Changing a minibinder against a sugar phosphate isomerase/epimerase

The target is a sugar phosphate isomerase/epimerase from Acidobacteriota, or possibly one domain of it.

Target sequence: MLTRRSLLAAAAAAPLVAANRAKIRIGVMDGVVGKRSDPASVELASRAGAEGLQVTLGRQSSDGHLVLANAALQGQFLANSKQYKLPLVATYIDILHASCLKSDPQAVKWGVEGIDITRRLDAKILMLVFFGNCALTARAEMDAVVGPLKELCREAEKAHITLGFENTIPADDDLRILDQVGSPALKIWYDIGNATNQYKVDPAQEIRQLGRERICQLHFKDKGYLGEGDVNVKAALAALNDIRYEGYVTLETNAPSKDVEEDLRRNVKYLRRLL

Starting binder sequence: MLIIIDGDDYYELERDEDSPDPQRYHLLDLNINEFVGEVNVKIEGDLIKVDFDNDGTYDKTFDRKTGDEIK

Computed backbone of the complex, before any changes:
Amino acid sequence: MLTRRSLLAAAAAAPLVAANRAKIRIGVMDGVVGKRSDPASVELASRAGAEGLQVTLGRQSSDGHLVLANAALQGQFLANSKQYKLPLVATYIDILHASCLKSDPQAVKWGVEGIDITRRLDAKILMLVFFGNCALTARAEMDAVVGPLKELCREAEKAHITLGFENTIPADDDLRILDQVGSPALKIWYDIGNATNQYKVDPAQEIRQLGRERICQLHFKDKGYLGEGDVNVKAALAALNDIRYEGYVTLETNAPSKDVEEDLRRNVKYLRRLL
Amino acid sequence: MLIIIDGDDYYELERDEDSPDPQRYHLLDLNINEFVGEVNVKIEGDLIKVDFDNDGTYDKTFDRKTGDEIK
Repeated sequence: MLTRRSLLAAAAAAPLVAANRAKIRIGVMDGVVGKRSDPASVELASRAGAEGLQVTLGRQSSDGHLVLANAALQGQFLANSKQYKLPLVATYIDILHASCLKSDPQAVKWGVEGIDITRRLDAKILMLVFFGNCALTARAEMDAVVGPLKELCREAEKAHITLGFENTIPADDDLRILDQVGSPALKIWYDIGNATNQYKVDPAQEIRQLGRERICQLHFKDKGYLGEGDVNVKAALAALNDIRYEGYVTLETNAPSKDVEEDLRRNVKYLRRLL
Repeated sequence: MLIIIDGDDYYELERDEDSPDPQRYHLLDLNINEFVGEVNVKIEGDLIKVDFDNDGTYDKTFDRKTGDEIK
């Protein structure tokens, strides 16, 4: 880029070298707008300036399926997505907080249903979660999820869905598990807040270590408003620029004032100003 | 570790080891993986009773095995 036209002065090349190497759009989780698993979240997210929505699949309903397995509900999400021009960019399978992939055979069945729902919503990524009682805190637990992840990846490959691995383990462990699973469908869903506050590592370092080929999407959060807690949001964005990330950064932010819409708009504006 | 499911909210209850009150727990919101407050918890066999608003009354009861609310 410095030499893109040898006729240009080197001093003029700096602005073109500073051009955004990452291509980032701002997503938001439906829960952040206060409307988890609810098609009303689409309008609210659009109003706040978001460019995509992550849809929560919901817990088991009385018929033994995930809430978002309901075809009428899927249709409402799709209709609202079209109406408000807000893509459904990913899903989140929240029942895995209670049904751990490391230990519960039912979790694979939920994951398979989640893959089909994600495909029907025309989303590309199903985010899997490993927190609390379901966290991977020992090598044996990390080993225990490889089989279930391989099984889910076989289904995800058929459906052309990426599985986002969101967790609280260091990048070295992520890399080992990705290698053991050996599927292009498994990628990292990287949460800069978990890195900073839970396992206490530099998100920028891990983003560079993982690279664009291993990161399918990110959650951005901080304690309080973005940029006002301990998370170095600017350094994380610089790392995404260095790896030439293309995709969404999805807000998993709080509402410190308890005005959900205003606080979301504030966080969207903060992040957009840095892009 | 104790999990409770209150509607769409998944919480993990973590004993507050710094509190002299044996019923004092931190409330971890698993949807966002953040601590969101403290609650008093009474465990009676297979029941988890939670005082969410810290007013001395247990507001809701959950099944210890499943985390589901018992109404």

All structures and binding outcomes here are computed predictions, not measurements.

Problem: If the binder adopts L28Q, is the change worth keeping?

Solution: No, predicted binding declines, and the starting binder remains the working design. L28, in strand 3, has no steady contact with the target, and Q28 only grazes target Q198. Elsewhere, binder E12 loses its hydrogen bond to the backbone of target N133, and binder N31 stops packing against target Y92, so the cost may be indirect.

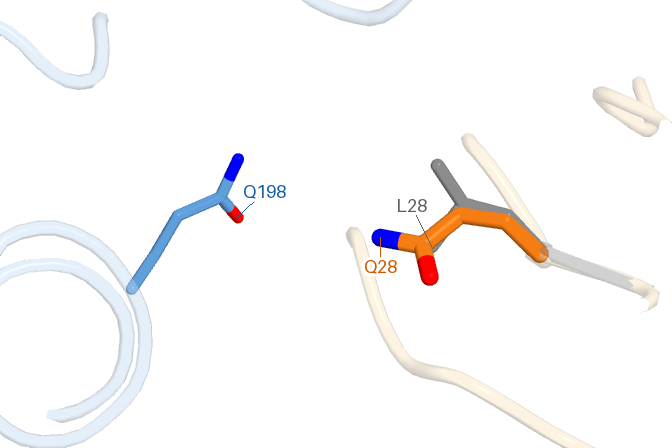
L28Q beside target Q198, with the old side chain in gray, the new one in orange and target residues in blue. Only one of the repeated predictions is pictured each time, with dashes for its possible hydrogen bonds; a bond that most other predictions lack is treated as absent in the text.

Problem: Is L30V+E34K likely to reinforce the interaction?

Solution: No, it is predicted to undermine it badly, leaving no reliable bound pose. In the working design, loop residue L30 lies against target H97 and F131, and E34 against target K221. Valine shortens the first side chain and lysine brings a like charge toward K221, so either could be responsible.

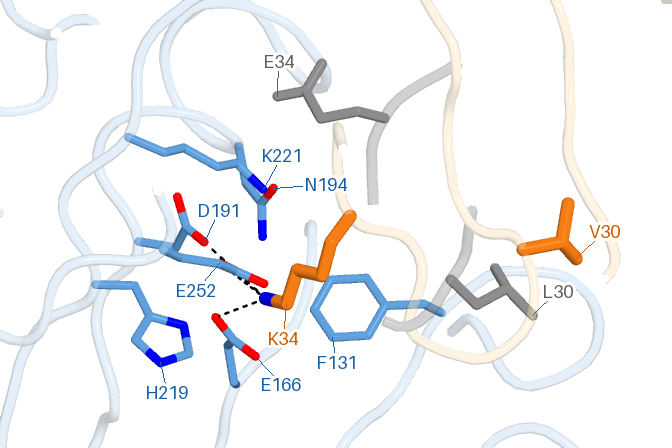
L30V+E34K, with target residues including F131, K221 and E252.

Problem: Does the binder hold the target better with I5D?

Solution: No, modelled binding is far worse, and the mutant cannot be placed with confidence. I5, in strand 1, rests against target R59. Aspartate might seem a natural partner for arginine, but the result suggests that this spot depends on nonpolar packing.

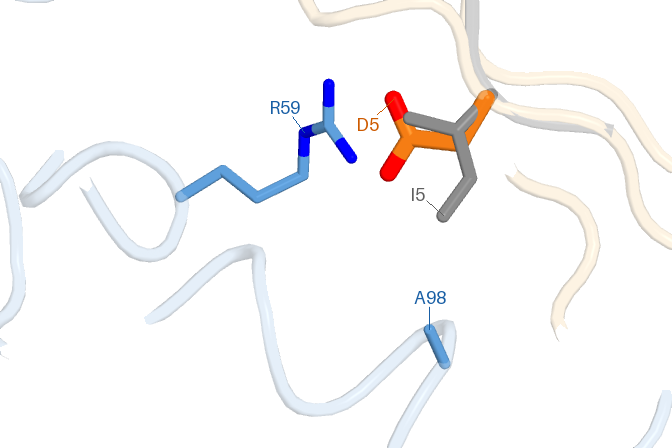
I5D laid onto the working design's pose, with target R59 and A98.

Problem: Would L30F disrupt binding?

Solution: Yes, the prediction is severe disruption, with no convincing complex. Besides touching target H97 and F131, L30 hydrogen bonds to H97 through its backbone. Phenylalanine is also hydrophobic, so the difficulty is probably the size and shape of its ring.

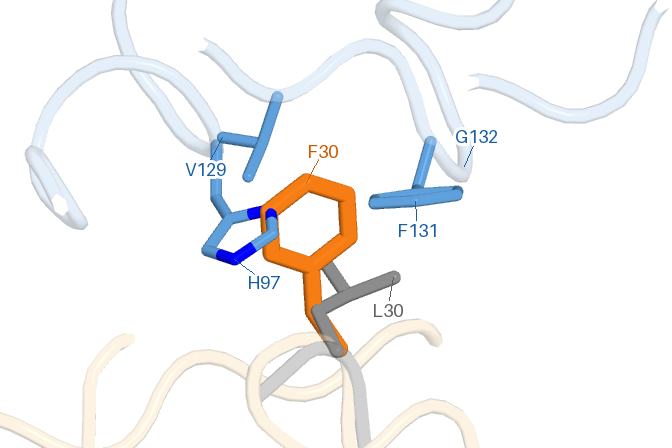
L30F laid onto the working design's pose, with target H97, V129, F131 and G132.

Problem: After E34S, does the binder attach better than before?

Solution: No, it is expected to attach far less well, and its position becomes uncertain. E34, in strand 4, lies against target K221. Serine gives up both length and negative charge, and may simply fail to reach this part of the target.

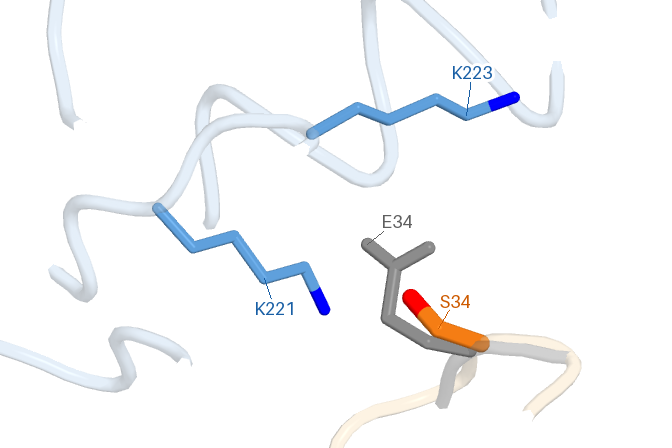
E34S laid onto the working design's pose, with target K221 and K223.

Problem: Would D8V+Y10A+N31R be worth keeping for binding?

Solution: No, predicted binding falls sharply, and no dependable pose emerges. Binder Y10 normally spans target R59, D94, I95 and H97, a surface alanine could hardly cover. Binder D8 and N31 both touch target R36, and N31 hydrogen bonds to target Y92. Removing an acid and adding an arginine near R36 may also hurt, but the three effects cannot be separated.

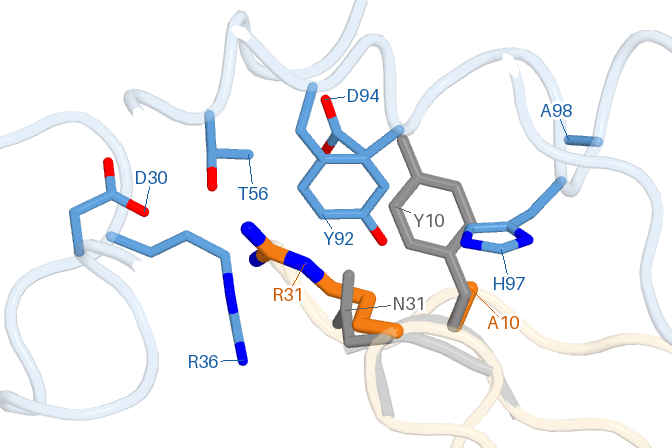
N31R and Y10A laid onto the working design's pose, with target residues including R36, Y92, D94 and H97.

Problem: Is I5D+Y10N likely to strengthen the interaction?

Solution: No, the computed interaction is much weaker, with no trustworthy placement. Binder I5 and Y10 both pack against target R59, and both become small and polar. I5D already does comparable harm alone, so this mutant says little about Y10N itself.

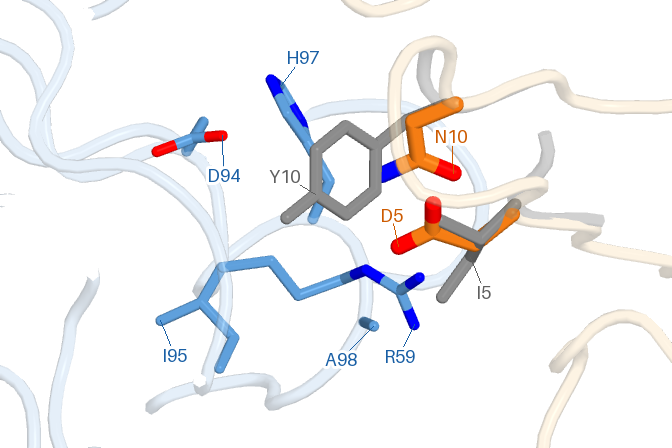
I5D+Y10N laid onto the working design's pose, with target R59, D94, I95, H97 and A98.

Problem: Is binding better with I3H+N31E+N33R?

Solution: No, it is predicted to be far worse, and the bound arrangement is unresolved. In the working design, I3 touches target A98, N31 hydrogen bonds to target Y92, and N33 to target N194 and Q198. Longer, charged replacements for the asparagines may not fit those bonds, though no single change can be blamed.

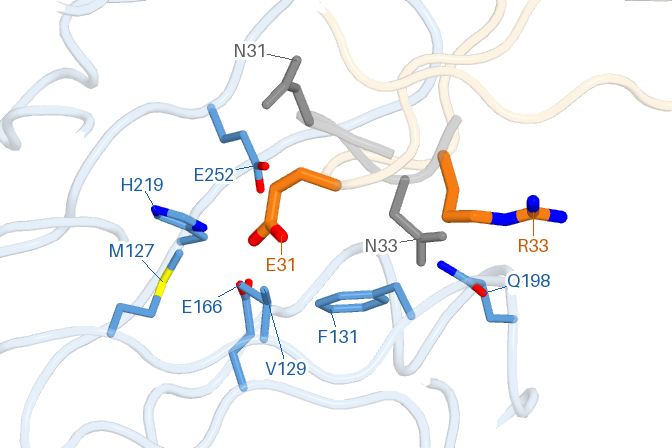
N31E and N33R, with target residues including F131, E166, Q198 and E252.

Problem: Would I3N+D68R interfere with binding?

Solution: Yes, modelled binding suffers greatly. Binder position 3 trades target A98 for N133, while R68 loses the salt bridge that D68 makes to target R59 and finds no steady partner. Binder I5 and Y10 also come away from R59, and binder M1 from N133. The charge reversal plausibly unsettles the cluster around R59, although I3N may contribute.

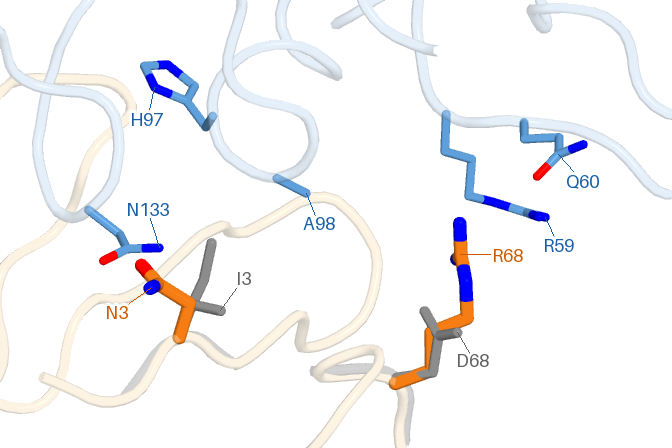
I3N+D68R, with target residues including R59, A98 and N133.

Problem: Could you say whether the binder attaches better after I32M?

Solution: Yes, it is predicted to attach better, and this mutant becomes the working design. Like isoleucine, M32 lies against target E252 and hydrogen bonds through its backbone to target K221. Binder M1, I3 and N31 lose their packing against target N133, A98 and Y92, respectively. Flexible methionine may settle more easily against the target's loop, but the contacts do not explain the gain.

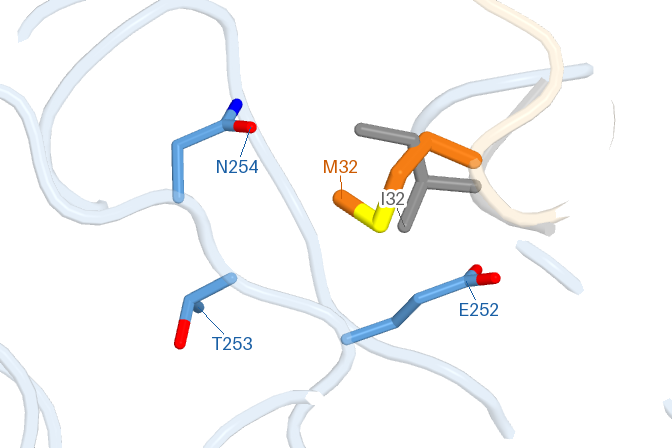
I32M, with target E252, T253 and N254.

Problem: If I3L is adopted, is it worth keeping?

Solution: Yes, predicted binding improves, and L3 joins M32 in the working design. I3 by now only brushes target H97 and N133, whereas L3 packs against target A98. Leucine's different branching seems to restore a nonpolar contact with that helix residue.

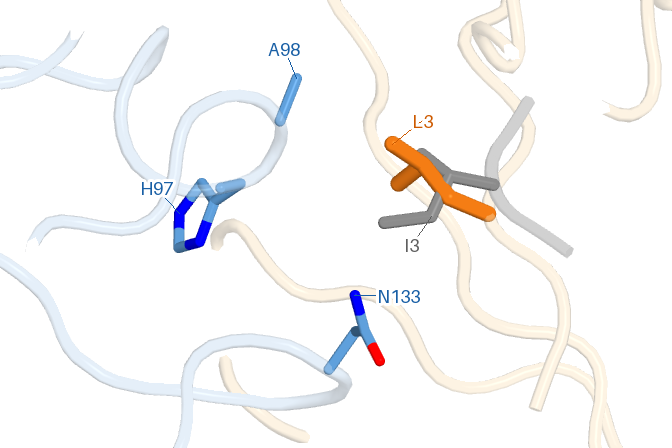
I3L, with target H97, A98 and N133.

Problem: Is the interaction likely to be reinforced by L30I+D68L?

Solution: No, it is expected to weaken greatly, and no credible pose is found. Isoleucine alters the shape that binder L30 presents to target H97 and F131, and leucine cannot replace the salt bridge from binder D68 to target R59. Either could account for the loss.

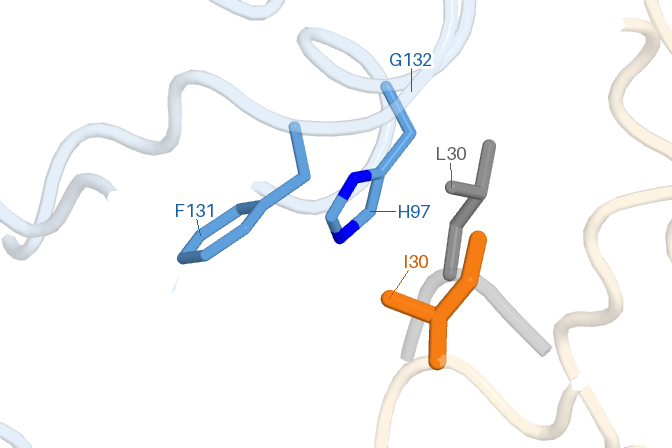
L30I laid onto the working design's pose, with target H97, F131 and G132.

Problem: Does the binder bind better with M32D?

Solution: No, computed binding is far worse. D32 keeps the backbone hydrogen bond to target K221 and the contact with target E252, and binder D8 even gains a backbone hydrogen bond to target R36. The likely cost is an acid pressed against another acid, E252, where isoleucine and methionine bring no charge.

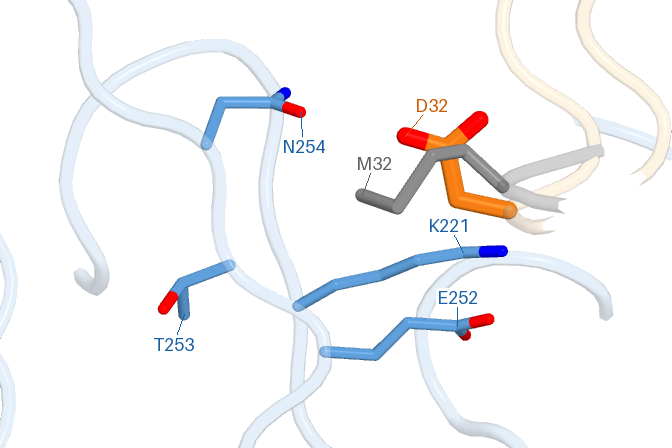
M32D, with target K221, E252, T253 and N254.

Problem: Would E12F+E34Q disrupt binding?

Solution: No, it enhances predicted binding, and both changes enter the working design. F12 gives up the hydrogen bond from E12 to the backbone of target N133, but lies against both G132 and N133. Binder E34 at this stage hydrogen bonds to target N254. Q34 keeps that bond and adds one to the backbone of target D222, plausibly because an amide can donate a hydrogen where a carboxylate cannot. Binder N33 gains a backbone hydrogen bond to target Q198, while binder Y10 loses touch with target I95. Neither change can take sole credit.

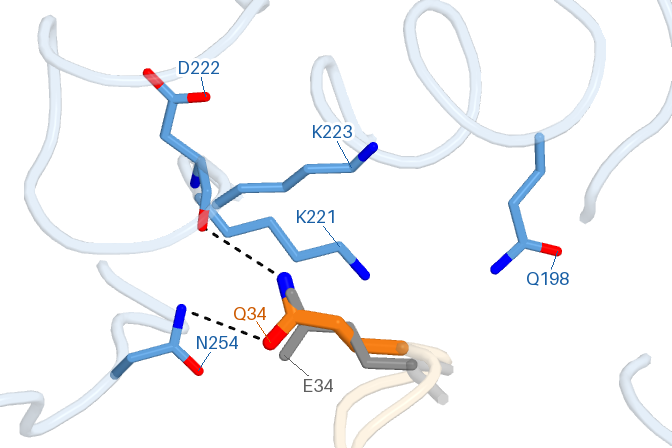
E34Q, with target Q198, K221, D222, K223 and N254.

Problem: After M1G+Q23N+L28Y, does the binder attach better than before?

Solution: Yes, modelled attachment improves, and all three changes are carried forward. M1 only skims target N133, whereas G1 hydrogen bonds to it through its backbone, and binder Y10 regains target I95. Position 23 has no steady contact before or after, and Y28 drops the faint touch of L28 on target Q198. The new bond may help, but M1G is not tested alone.

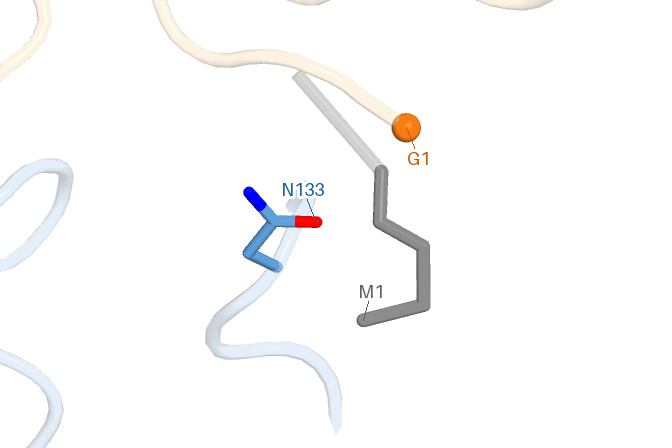
M1G, with target N133.

Problem: Would D8G+N33T+Q34I be worth adopting?

Solution: No, predicted binding declines steeply. G8 loses the salt bridge that D8 now forms with target R36. T33 still touches target F131 and makes a backbone hydrogen bond to target Q198, but lacks the side-chain bonds of N33 to N194 and Q198 and its backbone bond to target K221. I34 hardly reaches target N254, and the bonds of Q34 to D222 and N254 are gone. Together these polar losses probably explain the decline.

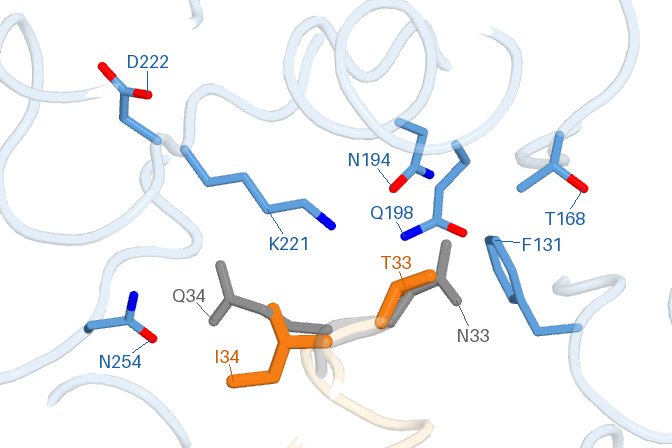
N33T and Q34I, with target residues including F131, N194, Q198, D222 and N254.

Problem: Is D9R+L30K+N33D likely to reinforce the interaction?

Solution: No, it is predicted to weaken it severely, leaving the binder without a clear position. D9R turns a salt-bridge partner of target R36 into a like charge, L30K puts a charge against target H97 and F131, and N33D removes the amide that bonds to target N194 and Q198. Any of these may contribute.

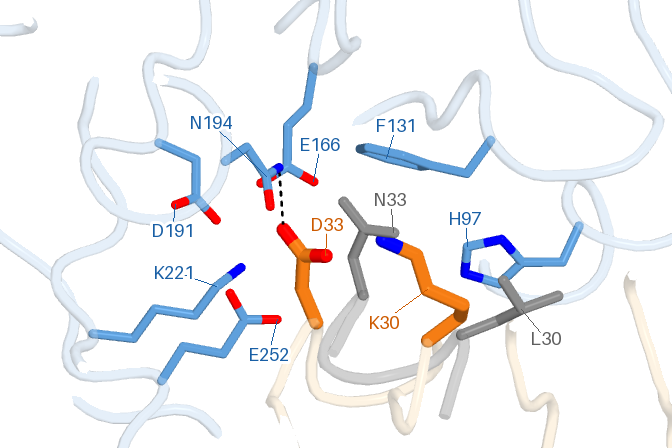
N33D and L30K, with target residues including H97, F131, N194 and K221.

The best design carries M1G+I3L+E12F+Q23N+L28Y+I32M+E34Q. It is predicted to bind far better than the starting binder, with a confidently modelled interface.

Final binder sequence: GLLIIDGDDYYFLERDEDSPDPNRYHLYDLNMNQFVGEVNVKIEGDLIKVDFDNDGTYDKTFDRKTGDEIK

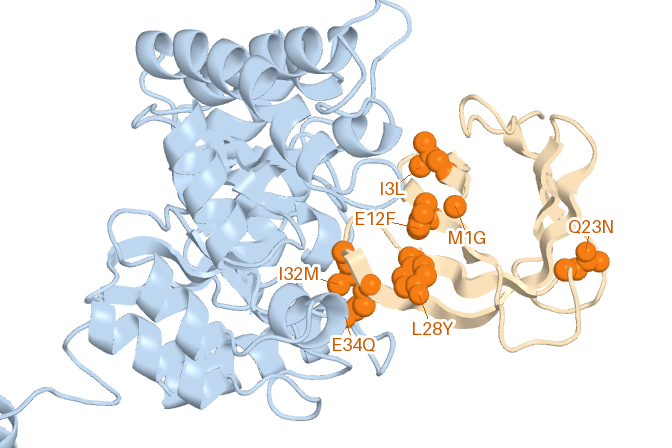
The whole final complex, with the target in pale blue, the binder in pale orange and side chains that differ from the start as orange spheres.

The predictions favor acids facing the target's arginines, with binder D8 and D9 at R36 and binder D68 at R59. They favor nonpolar or aromatic packing from binder L3 on target A98, I5 on target R59, Y10 across target R59, D94, I95 and H97, and L30 on target H97 and F131. Methionine is the best residue tried at binder position 32, where it ends up against target E252, T253 and N254. Neutral amides suit the hydrogen-bonding positions, with binder N31 reaching target Y92, N33 reaching target N194 and Q198, and Q34 reaching target D222 and N254. Binder G1 and F12 meet target N133, though they, like many of these positions, are tested only in combination.

The clearest things to avoid in the binder, each strongly disfavored on its own, are aspartate at 5 or 32, phenylalanine at 30 and serine at 34. Combined changes also argue, less directly, against shrinking Y10, otherwise replacing L30, removing the interface amides or placing positive charge near target R36, R59 or K221.